Nanobody changes at the L28 site of a phage tail collar domain-containing protein

A leucine on a strand of the target, a bacterial phage tail collar domain-containing protein, presents a hydrophobic side chain beside a loop of glycines and small polar residues. Each structure and outcome below is computed rather than measured, with effects on binding estimated from modelled interfaces.

Target sequence: MSEFFLGQIMMTGFAFAPRYFAQCNGQLLPINQNQALFSLLGTRFGGNGSTTFALPEMRGRTPLGFSPSADANWQPAPLPIGQSSGAENVSLLPSNLPAHNHLLECSSTAGNNRGPSGRSFGTNASTSGPATALYAAPGTLVAMNPATVAQAGGSQPHPNLQPYTTLNFCIALSGIFPSRS

Starting nanobody: DVQLVESGGGLVQPGGSLRLSCAYSGSLGDNFAIDWYRQAPGKERELVAGIFIDRDTNADSTNYADSVKGRFTISRDSAKNTVYLQMNSLKPEDTAVYYCNAQLTVNYRVVNYWGQGTQVTVSS

Modelled complex:
């Protein structure tokens, strides 16, 4: 059998943890029975550090490379081991919308009716004299009925997951202790 | 929802014994820790003893602070959902409020629950 490091995480195509491994399901383990593994993981993935520590939670999550960089010009910001972030669903705020507009439309036909029901504004034309004056300098402005521009959208969350294929993540509970140089 | 109820505190003379109880209820799942902490006046809360409960295997794991090893024993009664702390050979420095803590995983996050505490006083 090939040797593996204690605390090594591997991906598998089968739905169980092989001998000497556990699935990375965020479960708590007792420190007293796993002291060597605890010396490597600490509480970076959870636990109280006295009785318990946690394994990584990988179910429904994407691994991301650890980055301790201190370079102020580098993006992304430093990412410690065990950090968890992201969202499966996102609701848009007004500040998230791209610039856009809504056209106010009117008819190209001359106005011919006093009532609005079933109708649009028409042009200001006359067959027997000058067109009716419809415009004025801006003065004190008043709001038209707020329903003039209808409300749309309900801020419902949308999915925020890329296409994916799931694999099983397992962590070694025993193996060669990885020494620092 | 998890609830913890401590009992068994009181006044005892040096060299005496007490048994504290922590009755736990609610949705704790199959793997969780029950720990006893204590806080003396003017001091920070410190671990006294802990038990990791594995309902699937019944392979419990215990740990103790150095200051109480050999004098205190943590145990459980699964039928009563209760963890006990047997405190023997009590000393005046064991005087504190003793708190029960439960630690478990909820929705992929580690969560802590605390009891209200029970007073233990060791004096003549």
């Amino acid at each position: 059998m090939s040797e593996f490091f204690l605390g090594q995480i591997m991906m598998t195509g089968f739905a169980f943890a092989p001998r000497y491994f556990a699935q990375c399901n965020g479960q708590l383990l007792p420190i007293n029975q796993n002291q060597a593994l605890f010396s490597l993981l600490g509480t970076r993935f959870g636990g109280n550090g006295s009785t318990t520590f946690a394994l990584p939670e990988m179910r429904g999550r994407t691994p991301l490379g650890f980055s301790p960089s201190a370079d102020a010009n580098w993006q992304p910001a430093p990412l410690p081991i065990g950090q968890s972030s992201g969202a499966e669903n996102v609701s848009l705020l007004p500040s998230n919308l791209p610039a856009h507009n809504h056209l106010l439309e009117c008819s190209s036909t001359a106005g011919n009716n006093r009532g609005p029901s079933g109708r649009s504004f028409g042009t200001n034309a006359s067959t027997s004299g000058p067109a009716t004056a419809l415009y004025a300098a801006p003065g004190t402005l008043v709001a038209m009925n707020p329903a003039t521009v209808a409300q749309a959208g309900g801020s419902q969350p949308h999915p925020n997951l890329q296409p994916y294929t799931t694999l099983n993540f397992c962590i070694a509970l025993s193996g060669i202790f990885p020494s620092r140089s | 929802d998890v609830q913890l109820v401590e009992s068994g505190g009181g006044l005892v003379q040096p060299g005496g014994s007490l048994r504290l109880s922590c009755a736990y209820s609610g949705s704790l799942g199959d793997n969780f820790a029950i720990d006893w902490y204590r806080q003396a006046p003017g001091k920070e809360r410190e671990l006294v003893a802990g038990i990791f409960i594995d309902r699937d295997t019944n392979a419990d794991s215990t740990n103790y602070a150095d200051s109480v090893k050999g004098r205190f024993t943590i145990s459980r009664d699964s039928a009563k959902n209760t963890v006990y702390l047997q405190m023997n050979s009590l000393k005046p420095e064991d005087t504190a409020v003793y708190y029960c803590n439960a630690q478990l995983t909820v929705n992929y996050r580690v969560v802590n629950y605390w009891g209200q505490g029970t007073q233990v006083t060791v004096s003549s």

Numbering is sequential along each chain and follows no antibody scheme. The leucine is target L28, and the neighbouring loop spans G46 to T51. At the start, binder F52 and V110 lie against the leucine, while binder D35, N63 and Q103 hydrogen-bond to the loop. Each round modifies the running best and is compared with it.

1. F52S replaces a CDR2 phenylalanine that rests on target L28, L29, P30 and T52. Predicted affinity falls sharply, and the starting design is retained. The variant cannot be placed reliably on the target, probably because a small polar serine leaves this largely hydrophobic patch uncovered.

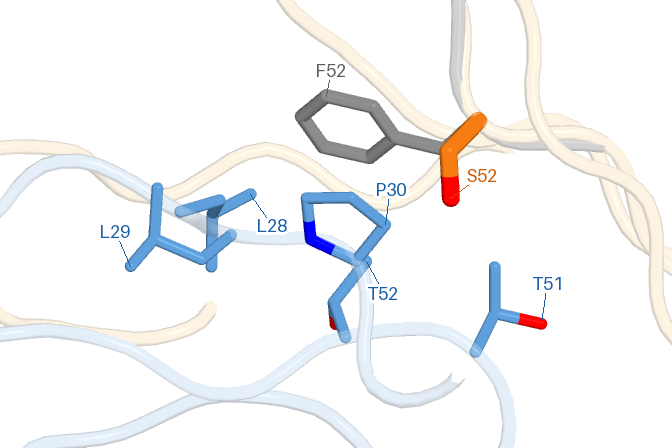
F52S laid onto the earlier pose near target L28, P30 and T52, with the old side chain gray, the new one orange and target residues blue. Here and below, any dashes link polar atoms that lie close in one sampled model; the discussion ignores those that don't recur across predictions.

2. I51L+T105I changes a CDR2 residue that grazes target T51 and a CDR3 residue that grazes target G26 and L28. Predicted binding is reduced, and the pair is dropped. No dependable binding geometry emerges. Such marginal contacts do not explain the loss, and neither change can be singled out.

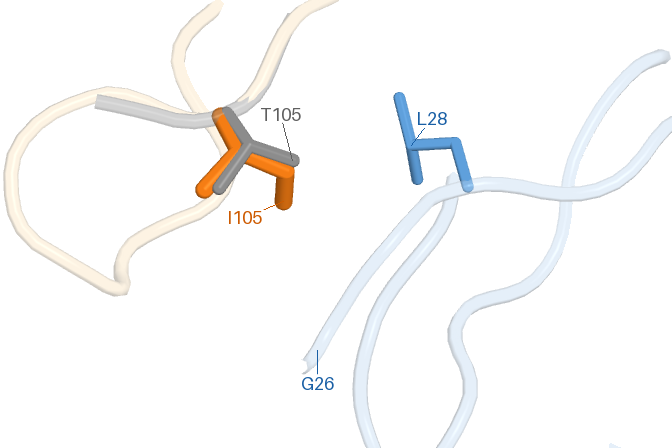
T105I beside target G26 and L28.

3. F52H+V110I alters the ring over target L28, L29, P30 and T52, together with the CDR3 valine on target L28. The pair is expected to hurt considerably and is discarded. The bound arrangement is uncertain. Histidine may be too polar for the patch, although the larger isoleucine could also contribute.

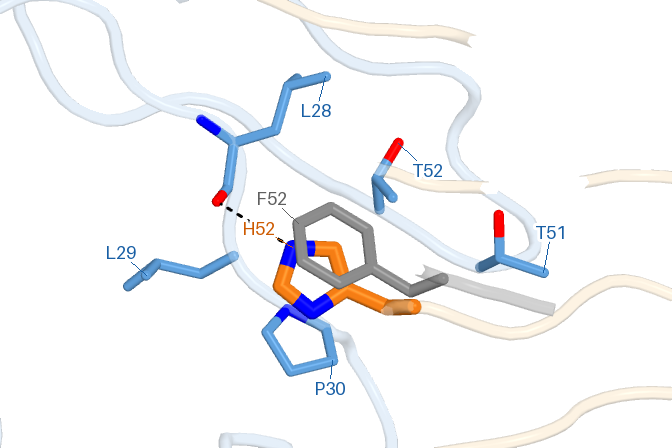
F52H with target L28, L29, P30, T51 and T52.

4. G50S+T105V adds a side chain in CDR2, where glycine brushes target T51, and removes a hydroxyl near target G26 and L28. Predicted binding is greatly reduced, so the starting design stays. The model finds no trustworthy placement. Crowding at binder position 50 and loss of polarity at 105 are both plausible causes.

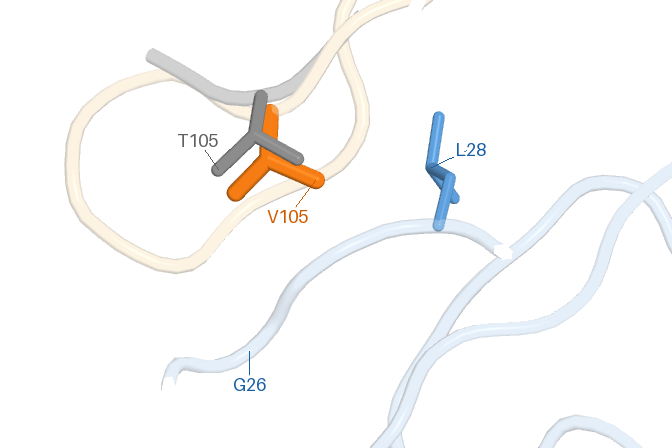
T105V beside target G26 and L28.

5. D35H+Q103E changes two polar contacts. In CDR1, D35 hydrogen-bonds to target N48 and T51; in CDR3, Q103 lies against target G47 and N48 and bonds to N48 and T52. Predicted affinity rises, and both changes enter the running best. Binder H35 keeps both bonding partners and adds packing against target T51, while E103 bonds to target T52 and the N48 backbone and reaches L28. Elsewhere, binder S61 gains a bond to target N32, and binder A33 and L47 lose their packing on target T51 and S50, respectively. A ring may cover the threonine better, and a carboxylate may suit the loop's hydrogen-bond donors, but this round cannot separate the two.

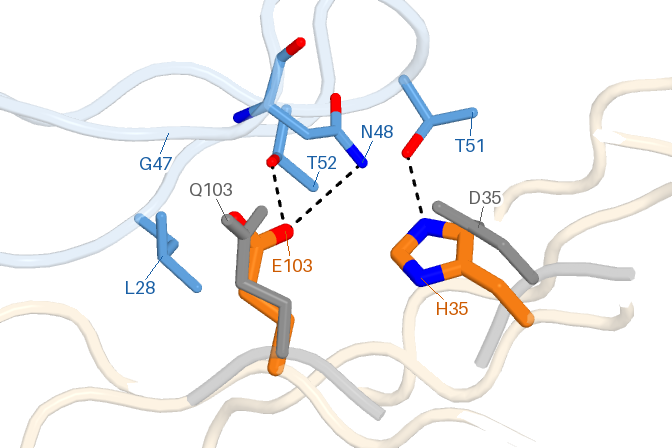
D35H+Q103E among target L28, G47, N48, T51 and T52.

6. L104W+Y108S enlarges a CDR3 residue at the fringe of target L28 and shrinks one lying against target E57 and R59. Predicted binding is improved, and both are carried forward. Binder W104 still only skims target L28, and S108 touches target E57 alone. Binder E103 gains packing against target T52, and V110 against target G46. Removing the tyrosine may let CDR3 settle closer, though the tryptophan could also shape the loop.

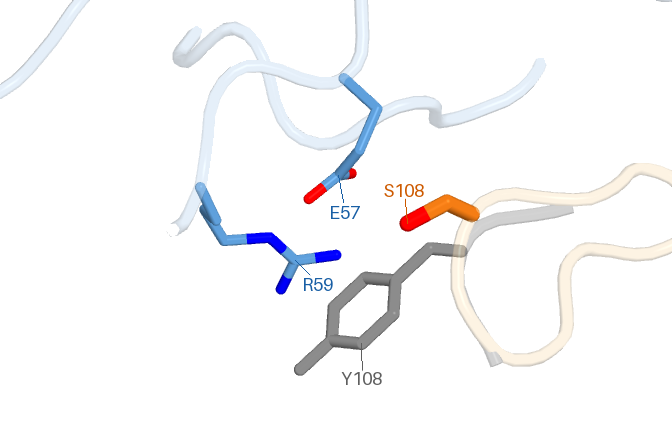
Y108S near target E57 and R59.

7. V106R changes a CDR3 residue with no persistent target contact. It is expected to help and joins the running best. The arginine makes no lasting contact either, so the contacts do not explain the gain.

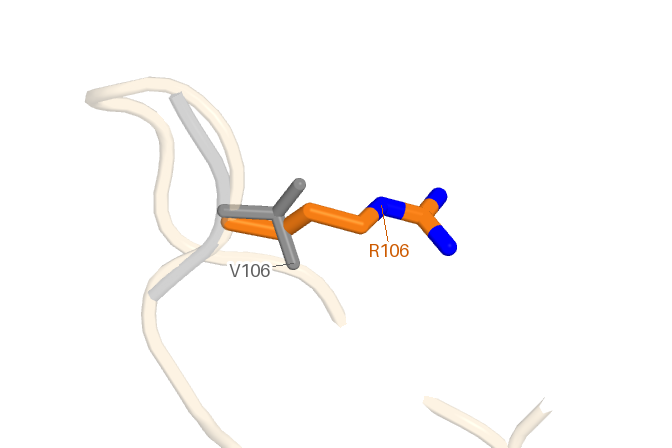
V106R, with no target residue close enough to be drawn.

8. S108G removes a side chain that, in the running best, touches and hydrogen-bonds to target E57. Predicted affinity rises, and the glycine is kept. Only a faint contact with E57 remains. Backbone freedom or reduced bulk in CDR3 may be worth more than that bond.

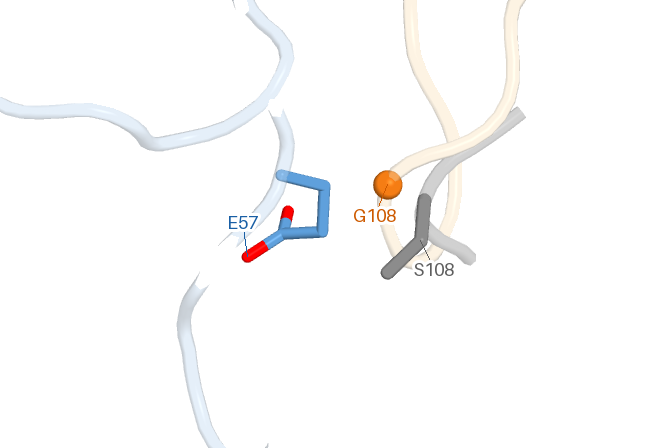
S108G next to target E57.

9. F52I+E103K replaces the ring on target L28, L29, P30 and T52, and the glutamate that touches target L28 and bonds to N48 and T52. Predicted affinity falls steeply, and neither change is kept. No reliable complex is obtained. Isoleucine lacks the flat aromatic face and lysine cannot accept the glutamate's hydrogen bonds, so either could be responsible.

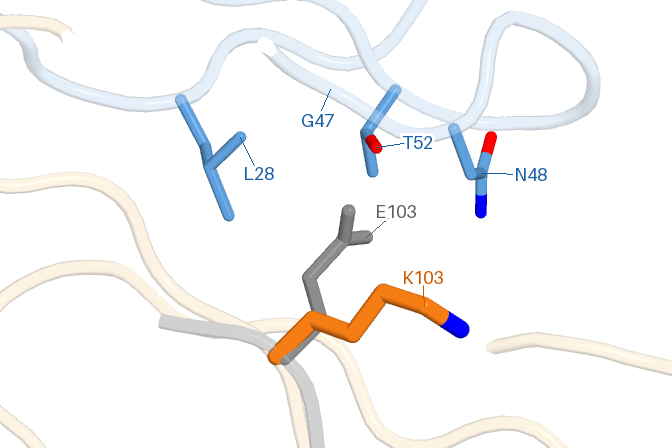
E103K laid onto the earlier pose, with target L28, G47, N48 and T52.

10. E103S shortens the same glutamate, whose bonds reach target T52 and both the side chain and backbone of N48. Predicted binding is strongly reduced, and E103 stays. The variant has no well-defined placement. Serine is probably too short to bridge these partners, and it also lacks the charge.

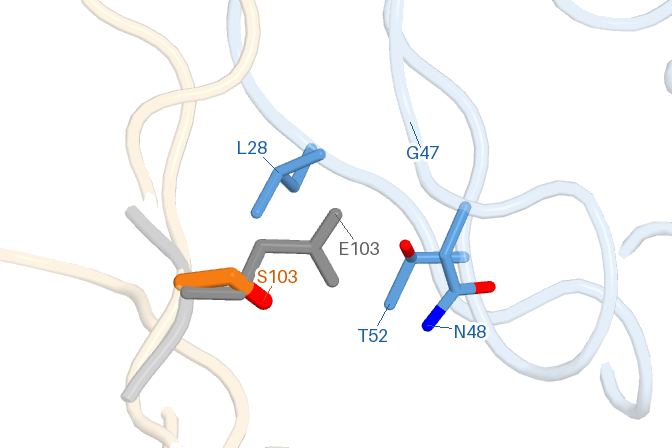
E103S laid onto the earlier pose, with target L28, G47, N48 and T52.

11. E103Q+G108T restores the original amide at target N48 and T52 and puts a branched residue where glycine skims target E57. The pair is expected to hurt substantially and is set aside. Its binding geometry is unresolved. Loss of the carboxylate, a stiffer CDR3 or both may account for this.

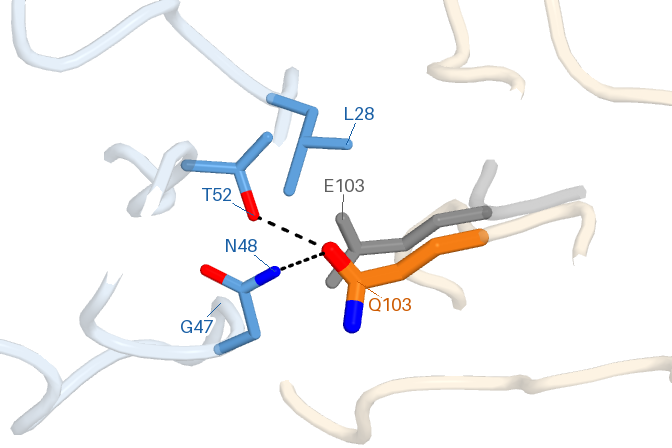
E103Q with target L28, G47, N48 and T52.

12. G108Y returns the starting tyrosine to the position bordering target E57. Predicted affinity falls, so the glycine remains. The ring lies against E57, but binder E103 loses its packing on target T52. In line with rounds 6 and 8, bulk here may compromise the seating of CDR3.

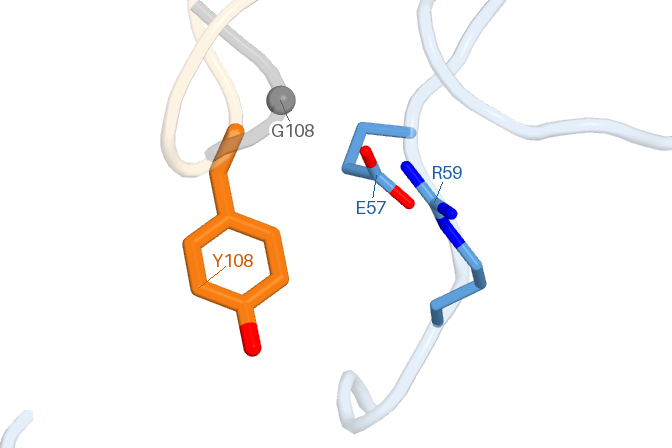
G108Y near target E57 and R59.

13. A33H enlarges a CDR1 alanine in light contact with target T52. Predicted binding is much reduced, and the alanine is retained. The nanobody cannot be positioned with confidence, which suggests too little room for a ring.

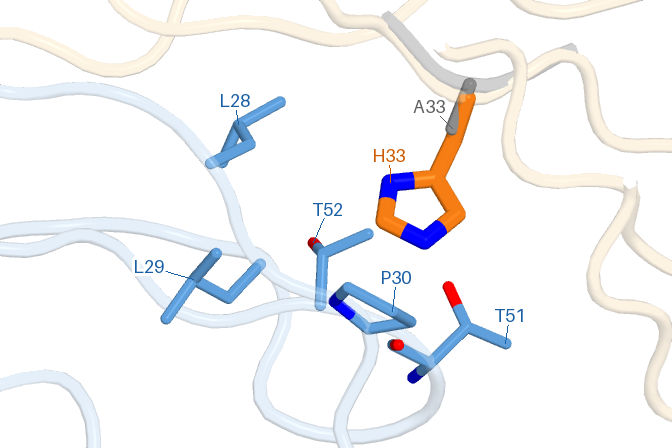
A33H laid onto the earlier pose, with target L28, L29, P30, T51 and T52.

14. A33L puts an aliphatic side chain at the same position beside target T52. Predicted affinity drops markedly, and the change is rejected. Again no convincing complex results. Since polar and hydrophobic replacements fare alike, size is the likely constraint.

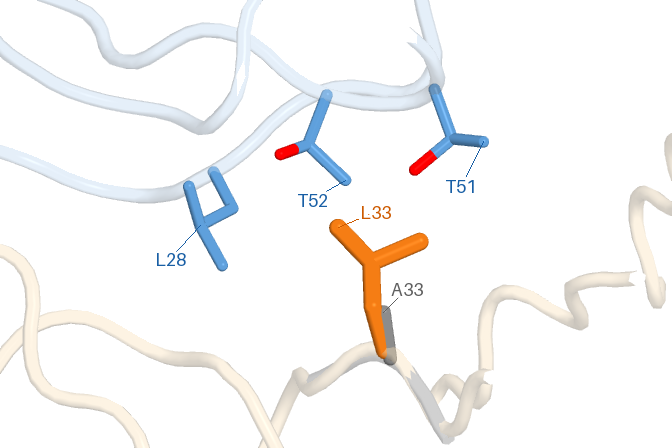
A33L laid onto the earlier pose, with target L28, T51 and T52.

15. H35D reverts the histidine that touches and hydrogen-bonds to target T51. The change is expected to hurt, and H35 stays. The aspartate bonds to target N48 and T51, binder N63 gains a bond to target T51, and binder E103 trades packing on target T52 for G47. The added bonds apparently do not make up for the lost packing. Made alone, this reversion supports a contribution from the histidine itself.

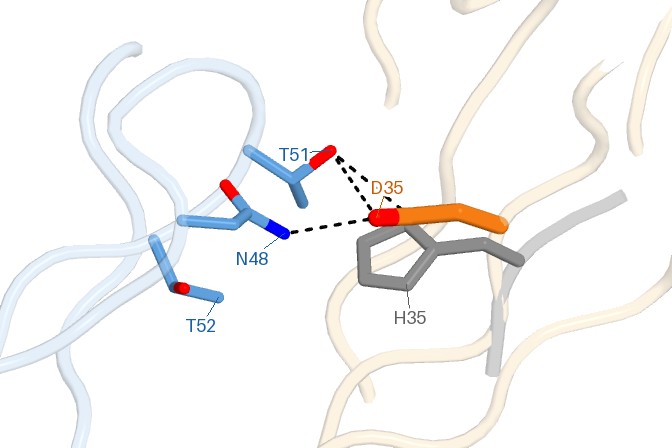
H35D with target N48, T51 and T52.

16. E103Q+V110H changes the glutamate on target L28, N48 and T52 and the valine on target L28, G46 and G47. Predicted binding is severely reduced, and the running best stands. Binder Q103 still bonds to target N48 and T52, but loses the N48 backbone bond and the packing on L28 and T52. Binder H110 only brushes target G26, L28, F45, G46, G47 and A54. Both positions appear to fit more loosely, and their shares of the loss are unknown.

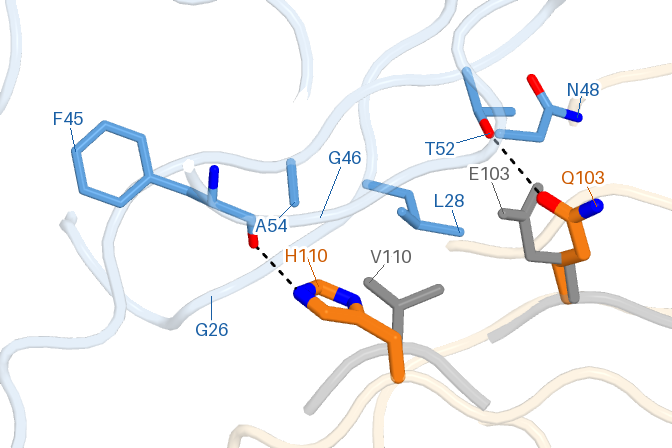
E103Q+V110H among target G26, L28, F45, G46, N48, T52 and A54.

The best design overall comes from round 8 and carries D35H+Q103E+L104W+V106R+Y108G. Its predicted binding is far better than that of the start, and its interface is modelled with confidence.

Final sequence: DVQLVESGGGLVQPGGSLRLSCAYSGSLGDNFAIHWYRQAPGKERELVAGIFIDRDTNADSTNYADSVKGRFTISRDSAKNTVYLQMNSLKPEDTAVYYCNAEWTRNGRVVNYWGQGTQVTVSS

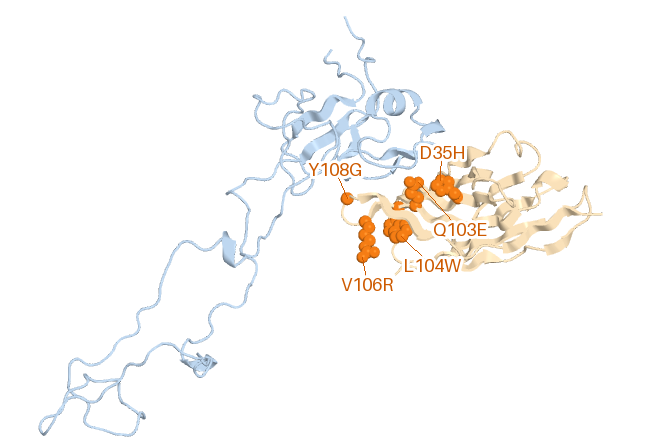
The final complex, with the target pale blue, the binder pale orange and side chains that differ from the start as orange spheres.

Against this target, the predictions favor hydrophobic cover for L28 combined with hydrogen bonds to N48, T51 and T52. On the binder, that means phenylalanine at 52 over target L28 to P30, glutamate at 103 bridging target N48 and T52, and histidine at 35 against target T51. A compact valine at 110 fits against target L28, G46 and G47, and threonine at 105 bonds to the target G26 backbone, although these two positions are varied only in pairs. Binder framework residues S61 and T62 add bonds to target N32.

The predictions also favor alanine at binder position 33, glycine at 108 and, for no evident interface reason, arginine at 106; the separate value of W104 is unknown. They disfavor bulk at 33 or 108, serine at 52 or 103, and extra hydrogen bonds gained at the expense of close packing.